# Tuning a nanobody against a flavin-dependent oxidoreductase

The target is an LLM class flavin-dependent oxidoreductase from Actinomycetes: MTPGTVLDAVRAYREAFRPSEVLSEPYVLVSADVVVAADDETARRLASPYGRWVLSIRSGHGAIPFPSPDEAAAHRWTDQERELVADRVSTQFAGVPEAVAEKLGALRRATDADELLITTITHRHADRVRSYELLARAWEKQDW

The starting binder is a nanobody of 112 residues: EVQLVESGGGLVQAGGSLRLSCVASGITFGFLLVAWYRQPPGNERDWVATIWRGYANEADSVKGRFTVSRDNAKNTLYLQMNSLEPEDTATYYCWDVLRGIWGQGTLVTVSS

Backbone model:
């Protein structure tokens, strides 16, 4: 999978904003990096390569394909490397569907966001599709 | 290990003010996405206020009376509560959303 697929979802935000319309405030779009699975252990495994992937991007050697959990676990982290990716790793929304929907609800409450843009990256495409499906069901059940 | 400890609760007369604190230990970056919830006696937990980066928001029922804020240097989240009403009587909880950690709560009692 290429980084371009993830970026296409983010670009939809720019096309939805219409500054020429009569609005008292601009339309607020907030993005979140999300991984949902049926159980917490699976969600943690699916999310675990994220730091390694971000490290590849920020190290200037070009993005690697998003690793499997086992491939990512083979990397031995230095403190400098952990710090380089902490901002992205510490702001992931991962877990079971209800827990992630609740966390995203808190984000919406803090920002008064008009729309949340969900980005998900996983090693296997099927896991990414399943994550969006599980989240969508839980999100529909949220009491706004 | 990350721990959250709330303080500042107590007994206050209606119309009074309190400032609640939530101190985090075991974190090096301070709070990222954190919230105040409250649980009135015999009732469910209700959202009170949430702060994320430069964004802060309070529930409609307390807006204008309560203000959430933080001091990153002290790893402390605050809830300034003004114009307290008996209906504000509850145990107030701090929640580190992304870490999934709740504090043990601090009791606020507002007498008429």

The site is mostly helical. The target's F93, A106, L107 and A110 form a hydrophobic patch, bordered by polar S90, T91 and T111 and charged E102, K103 and R109. The nanobody reaches it with all three binding loops, using F29, L32 and L33 in CDR1, T50, W52 and N57 in CDR2, and W95, V97 and L98 in CDR3. Its framework residues Y37 and W47 meet target R109.

Residues are numbered sequentially along each chain, without an antibody numbering scheme. Every structure here, and every gain, loss or tie in binding, is computed rather than measured.

## 1. Candidate V97N

When V97N is introduced, the predicted complex is far weaker. In the starting design, this CDR3 valine rests against target K103 and A106, whereas the mutant has no reliable pose. A polar amide is probably a poor match for the methyl group of alanine and the hydrocarbon stem of lysine. The starting design remains the current lead.

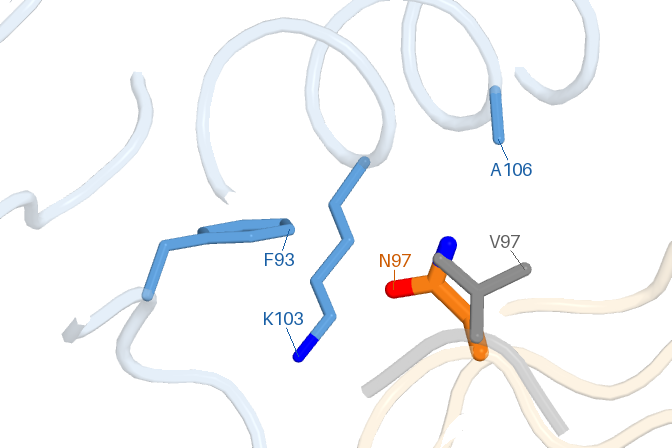
V97N beside target F93, K103 and A106, with the old side chain in gray, the new one in orange and target residues in blue. Only one of the repeated predictions is pictured each time, with dashes for its possible hydrogen bonds; some don't hold up in repeat predictions, and the text doesn't count them.

## 2. Candidate F29Y, I51P, W95R

Predicted affinity following F29Y, I51P and W95R turns out far lower. In the current lead, F29 touches target A86, I51 grazes target A110, and W95 lies against target E102. The candidate cannot be placed with confidence. Proline may distort CDR2, or arginine may fail to replace tryptophan's broad face, but the effects cannot be separated.

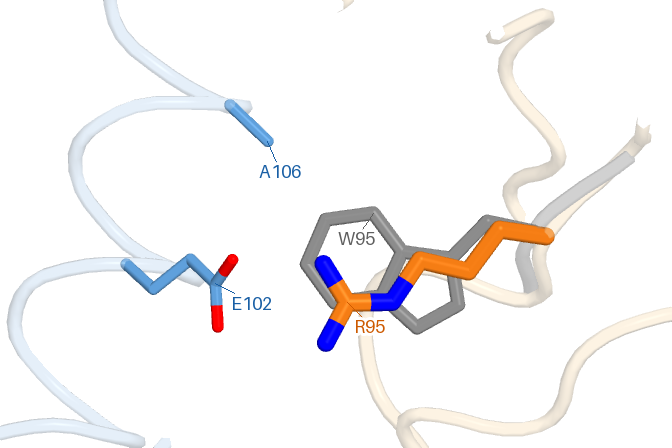
W95R near target E102 and A106, with the variant laid onto the earlier design's pose.

## 3. Candidate R53W, A56S, L98S

As for R53W, A56S and L98S, the binder ends up binding worse in the prediction. Binder W53 and F31 gain packing against target D87, while position 56 still only brushes target A110. In CDR3, L98 had covered target T91 and F93, and serine instead makes a backbone hydrogen bond to target K103. The lost hydrophobic cover plausibly outweighs the gains.

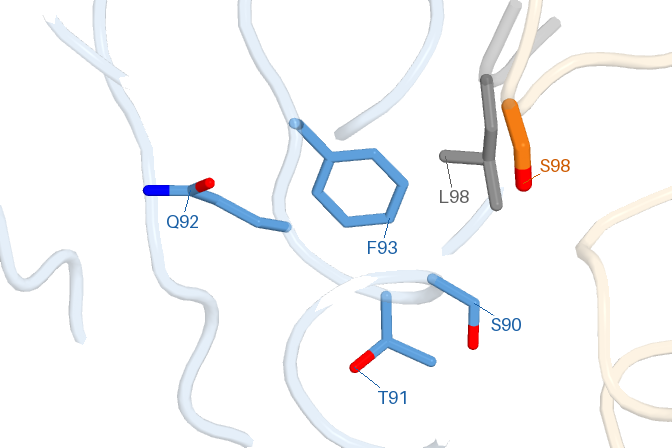
L98S beside target S90, T91, Q92 and F93.

## 4. Candidate F29D

The binder with F29D should bind about as avidly as the current lead. Aspartate gives up the phenylalanine's contact with target A86 and finds no lasting partner, and binder L98 slips off target T91. The A86 contact therefore seems dispensable, but the mutation is not kept.

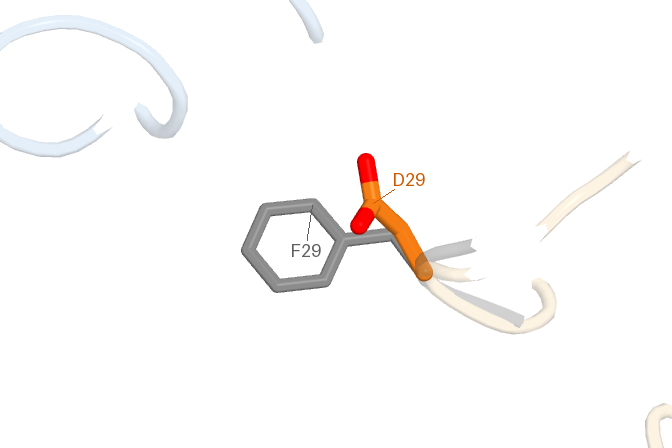
F29D, with the old binder laid onto the new pose and no target residue close enough to draw.

## 5. Candidate G100D

When G100D is introduced, the modelled complex is tighter. The CDR3 glycine had no stable contact, whereas aspartate settles against target K103. A negative side chain beside a lysine is likely favorable, although the model shows only packing at this stage. This candidate becomes the current lead.

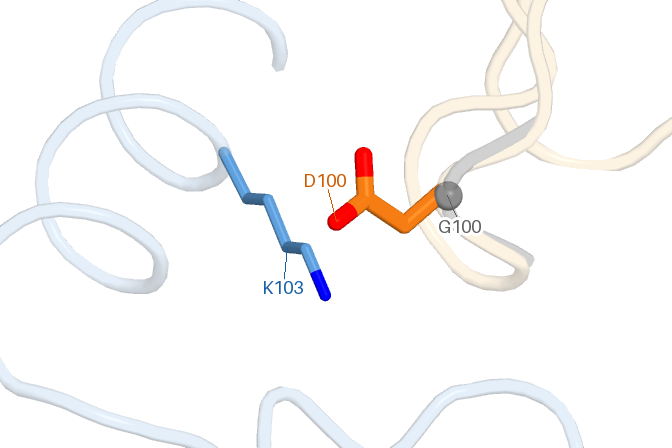
G100D beside target K103.

## 6. Candidate L33M, A56P, L98F

Computed affinity following L33M, A56P and L98F is far lower, so the lead stands. Methionine keeps L33's contacts with target A106 and L107 but trades F93 for A110. P56 loses its light touch on target A110, where binder W52 now packs in place of N57. Since F98 preserves the contacts with target T91 and F93, suspicion falls more on the methionine or proline.

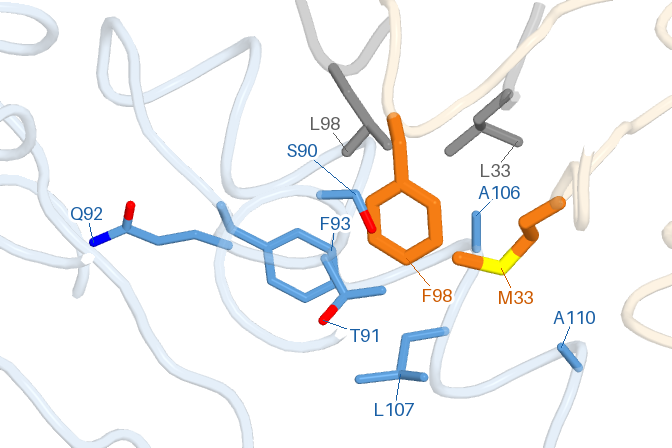
L98F and L33M among target T91, F93, A106, L107 and A110.

## 7. Candidate N57R, L98I, D100Q

With N57R, L98I and D100Q, the binder is predicted to end up binding far worse. N57 had hydrogen-bonded to target D112 and the backbone of target R109. Arginine instead forms a salt bridge with D112 and bonds to the backbone of target T111, while I98 and Q100 retain their predecessors' packing.

However, the pose shifts, pulling binder L33 off target F93 and A106, and binder L32 off target S90. The new polar bonds apparently cannot pay for a disturbed hydrophobic center.

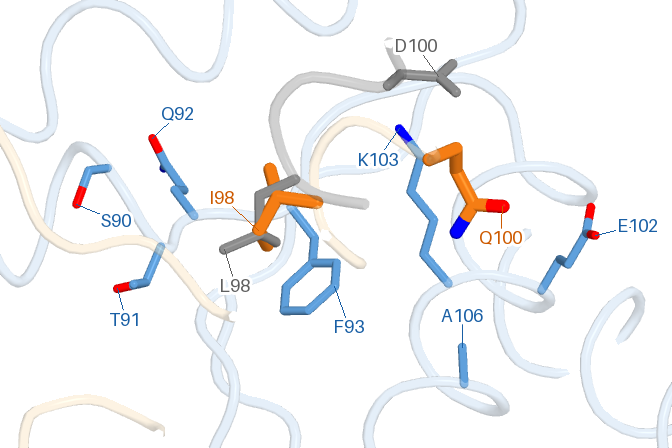
L98I and D100Q near target T91, F93, E102 and K103.

## 8. Candidate F29I, Y55H, V97Y

The binder with F29I, Y55H and V97Y should bind far less avidly than the current lead. The original residues meet the target at A86, at T111, and at K103 and A106, respectively, and no trustworthy pose emerges for their replacements. Tyrosine may be too bulky for the valine's place. Together with V97N, this suggests that position 97 prefers something small and nonpolar.

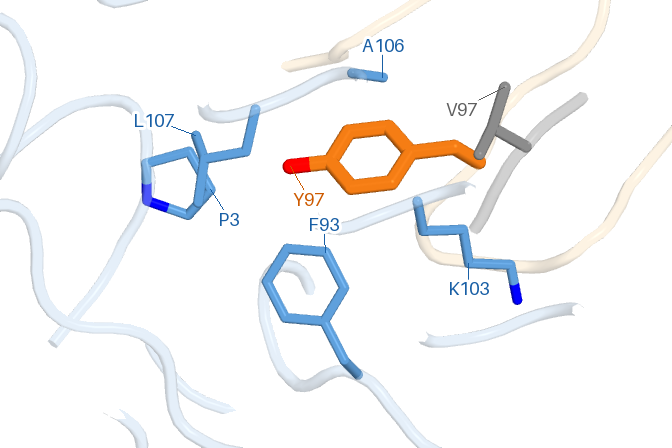
V97Y among target P3, F93, K103, A106 and L107.

## 9. Candidate Y55T, N57E, L98N

When Y55T, N57E and L98N are introduced, the computed complex is far weaker, and its geometry is uncertain. The mutations replace the ring against target T111, the amide bonded to target R109 and D112, and the leucine over target T91 and F93. Glutamate could repel D112, and asparagine is likely poor cover for F93, though neither is tested alone.

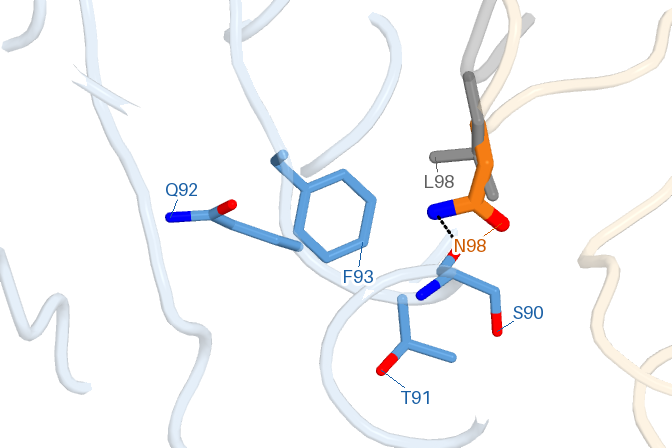
L98N beside target S90, T91, Q92 and F93.

## 10. Candidate F29L, L33H, L98I

Expected affinity following F29L, L33H and L98I is far lower, with no dependable pose to inspect. Positions 29 and 98 stay hydrophobic. Histidine, however, puts a polar ring where L33 nestled among target F93, A106 and L107, making it the likeliest cause. The G100D design remains the current lead.

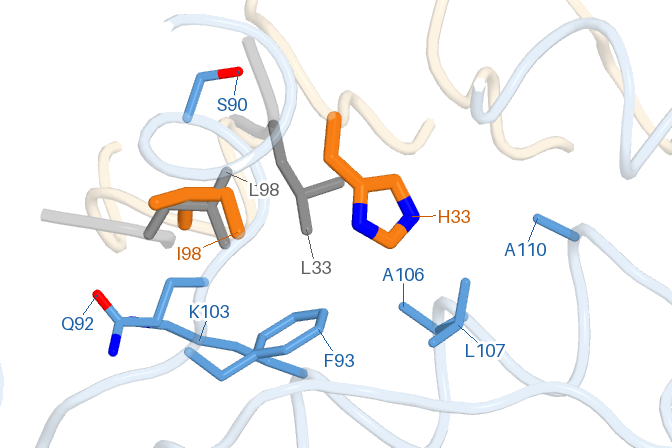
L98I and L33H near target F93, K103, A106 and L107.

## 11. Candidate W52Y, L98F, R99A

As for W52Y, L98F and R99A, the binder ends up binding better in the model. Tyrosine keeps W52's contact with target L107 but lets go of target V30 and T111. F98 covers target T91 and F93 as leucine did, and position 99 has no steady partner before or after.

Elsewhere, binder D100 gains a salt bridge with target K103, perhaps helped by removal of the neighboring arginine's charge. Binder F29 reaches target D87 and S90, while binder L32 leaves S90. No single mutation can claim the gain, and all three pass into the current lead.

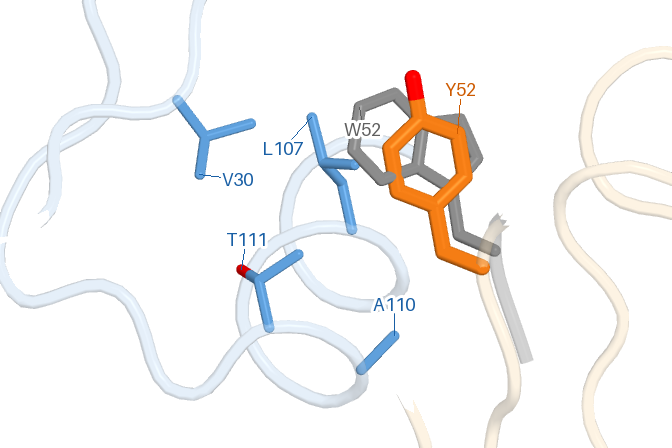
W52Y among target V30, L107, A110 and T111.

## 12. Candidate F31L, V34A, Y55S

The binder with F31L, V34A and Y55S should bind more avidly than the current lead, which it replaces. Positions 31 and 34 in CDR1 make no lasting target contact in either form. In CDR2, Y55 leaned on target T111, whereas serine meets target L7. Binder T50 also gains target A106, and binder F98 gains target Q92. The smaller side chains may together let the loops settle more closely.

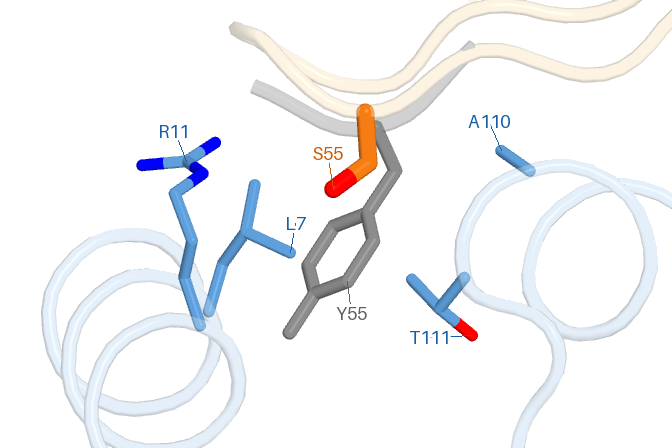
Y55S near target L7, R11, A110 and T111, with the old binder laid onto the new pose.

## 13. Candidate T28P, L33A, D100R

When T28P, L33A and D100R are introduced, the predicted complex is far weaker. Alanine loses L33's grip on target F93, A106 and L107, and arginine bridges to target E102 where aspartate had paired with K103. Proline removes only a glancing contact with target S90. The nanobody moves, and its Y37 and W47 release target R109. The missing leucine and the reversed charge are both plausible causes.

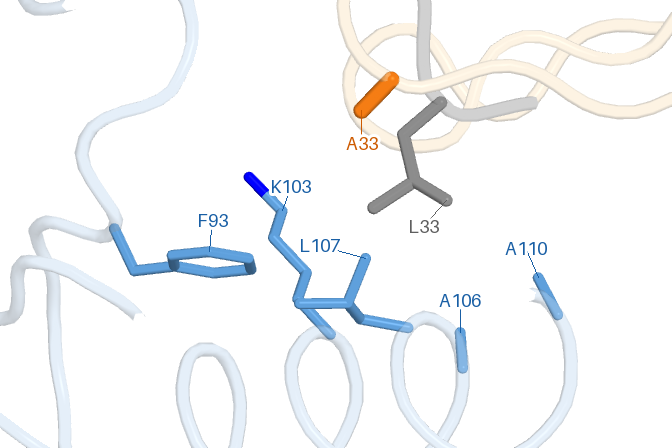
L33A among target F93, K103, A106, L107 and A110.

## 14. Candidate G54K

Predicted affinity following G54K is essentially unchanged. The CDR2 glycine only skims target L7 and R11, and lysine makes no persistent contact, presumably facing solvent. The current lead keeps its glycine.

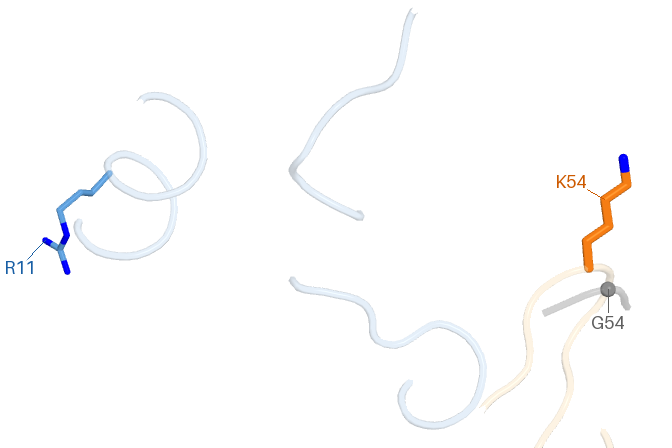
G54K near target R11.

## 15. Candidate F98S

As for F98S, the binder is expected to bind far worse. The ring had lain across target T91, Q92 and F93. Serine offers a hydrogen bond to the backbone of target S90 and a backbone hydrogen bond to target K103, but K103 loses both its salt bridge with binder D100 and its packing with binder W95. This lone mutation suggests that hydrophobic bulk here also steadies the rest of CDR3.

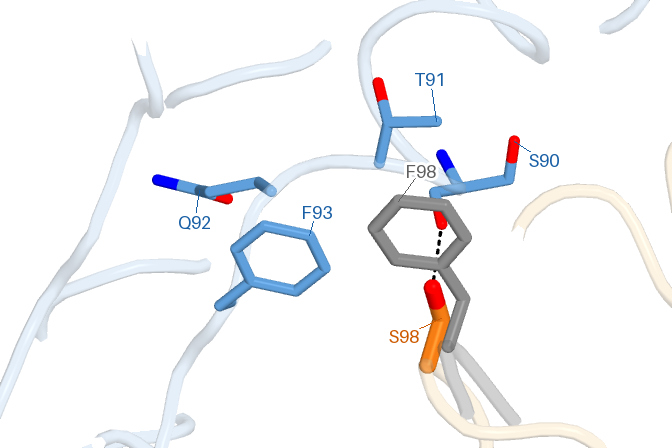
F98S beside target S90, T91, Q92 and F93.

## What this target wants

The best design is candidate 12, which carries F31L, V34A, W52Y, Y55S, L98F, R99A and G100D. It is predicted to bind far better than the starting nanobody, with a confidently modelled interface.

Its sequence is: EVQLVESGGGLVQAGGSLRLSCVASGITFGLLLAAWYRQPPGNERDWVATIYRGSANEADSVKGRFTVSRDNAKNTLYLQMNSLEPEDTATYYCWDVFADIWGQGTLVTVSS

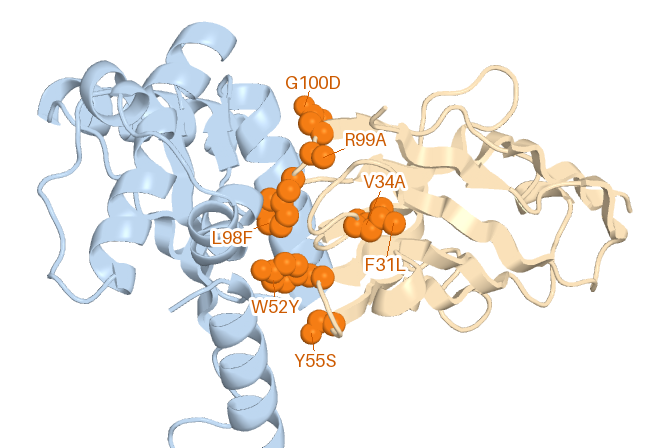
The whole final complex, with the target in pale blue, the binder in pale orange and side chains that differ from the start as orange spheres.

The predictions favor a binder with a hydrophobic center: leucine at 33 against target F93, A106 and L107, a compact valine at 97 against target K103 and A106, and a large nonpolar residue such as phenylalanine at 98 over target T91 to F93. Single mutations support this at 97 and 98, while the case for L33 rests on combinations.

Around that center, they favor aspartate at 100 facing target K103. The best design also retains W95 against target E102 and K103, Y37 and W47 on target R109, and N57 bonded to target D112 and the R109 backbone. Binder positions 29 and 54 look more forgiving, each tolerating a charged replacement.

The predictions argue against polar side chains at 33, 97 or 98, against shrinking 33 or enlarging 97, and against gaining hydrogen bonds or salt bridges at the cost of uncovering target F93.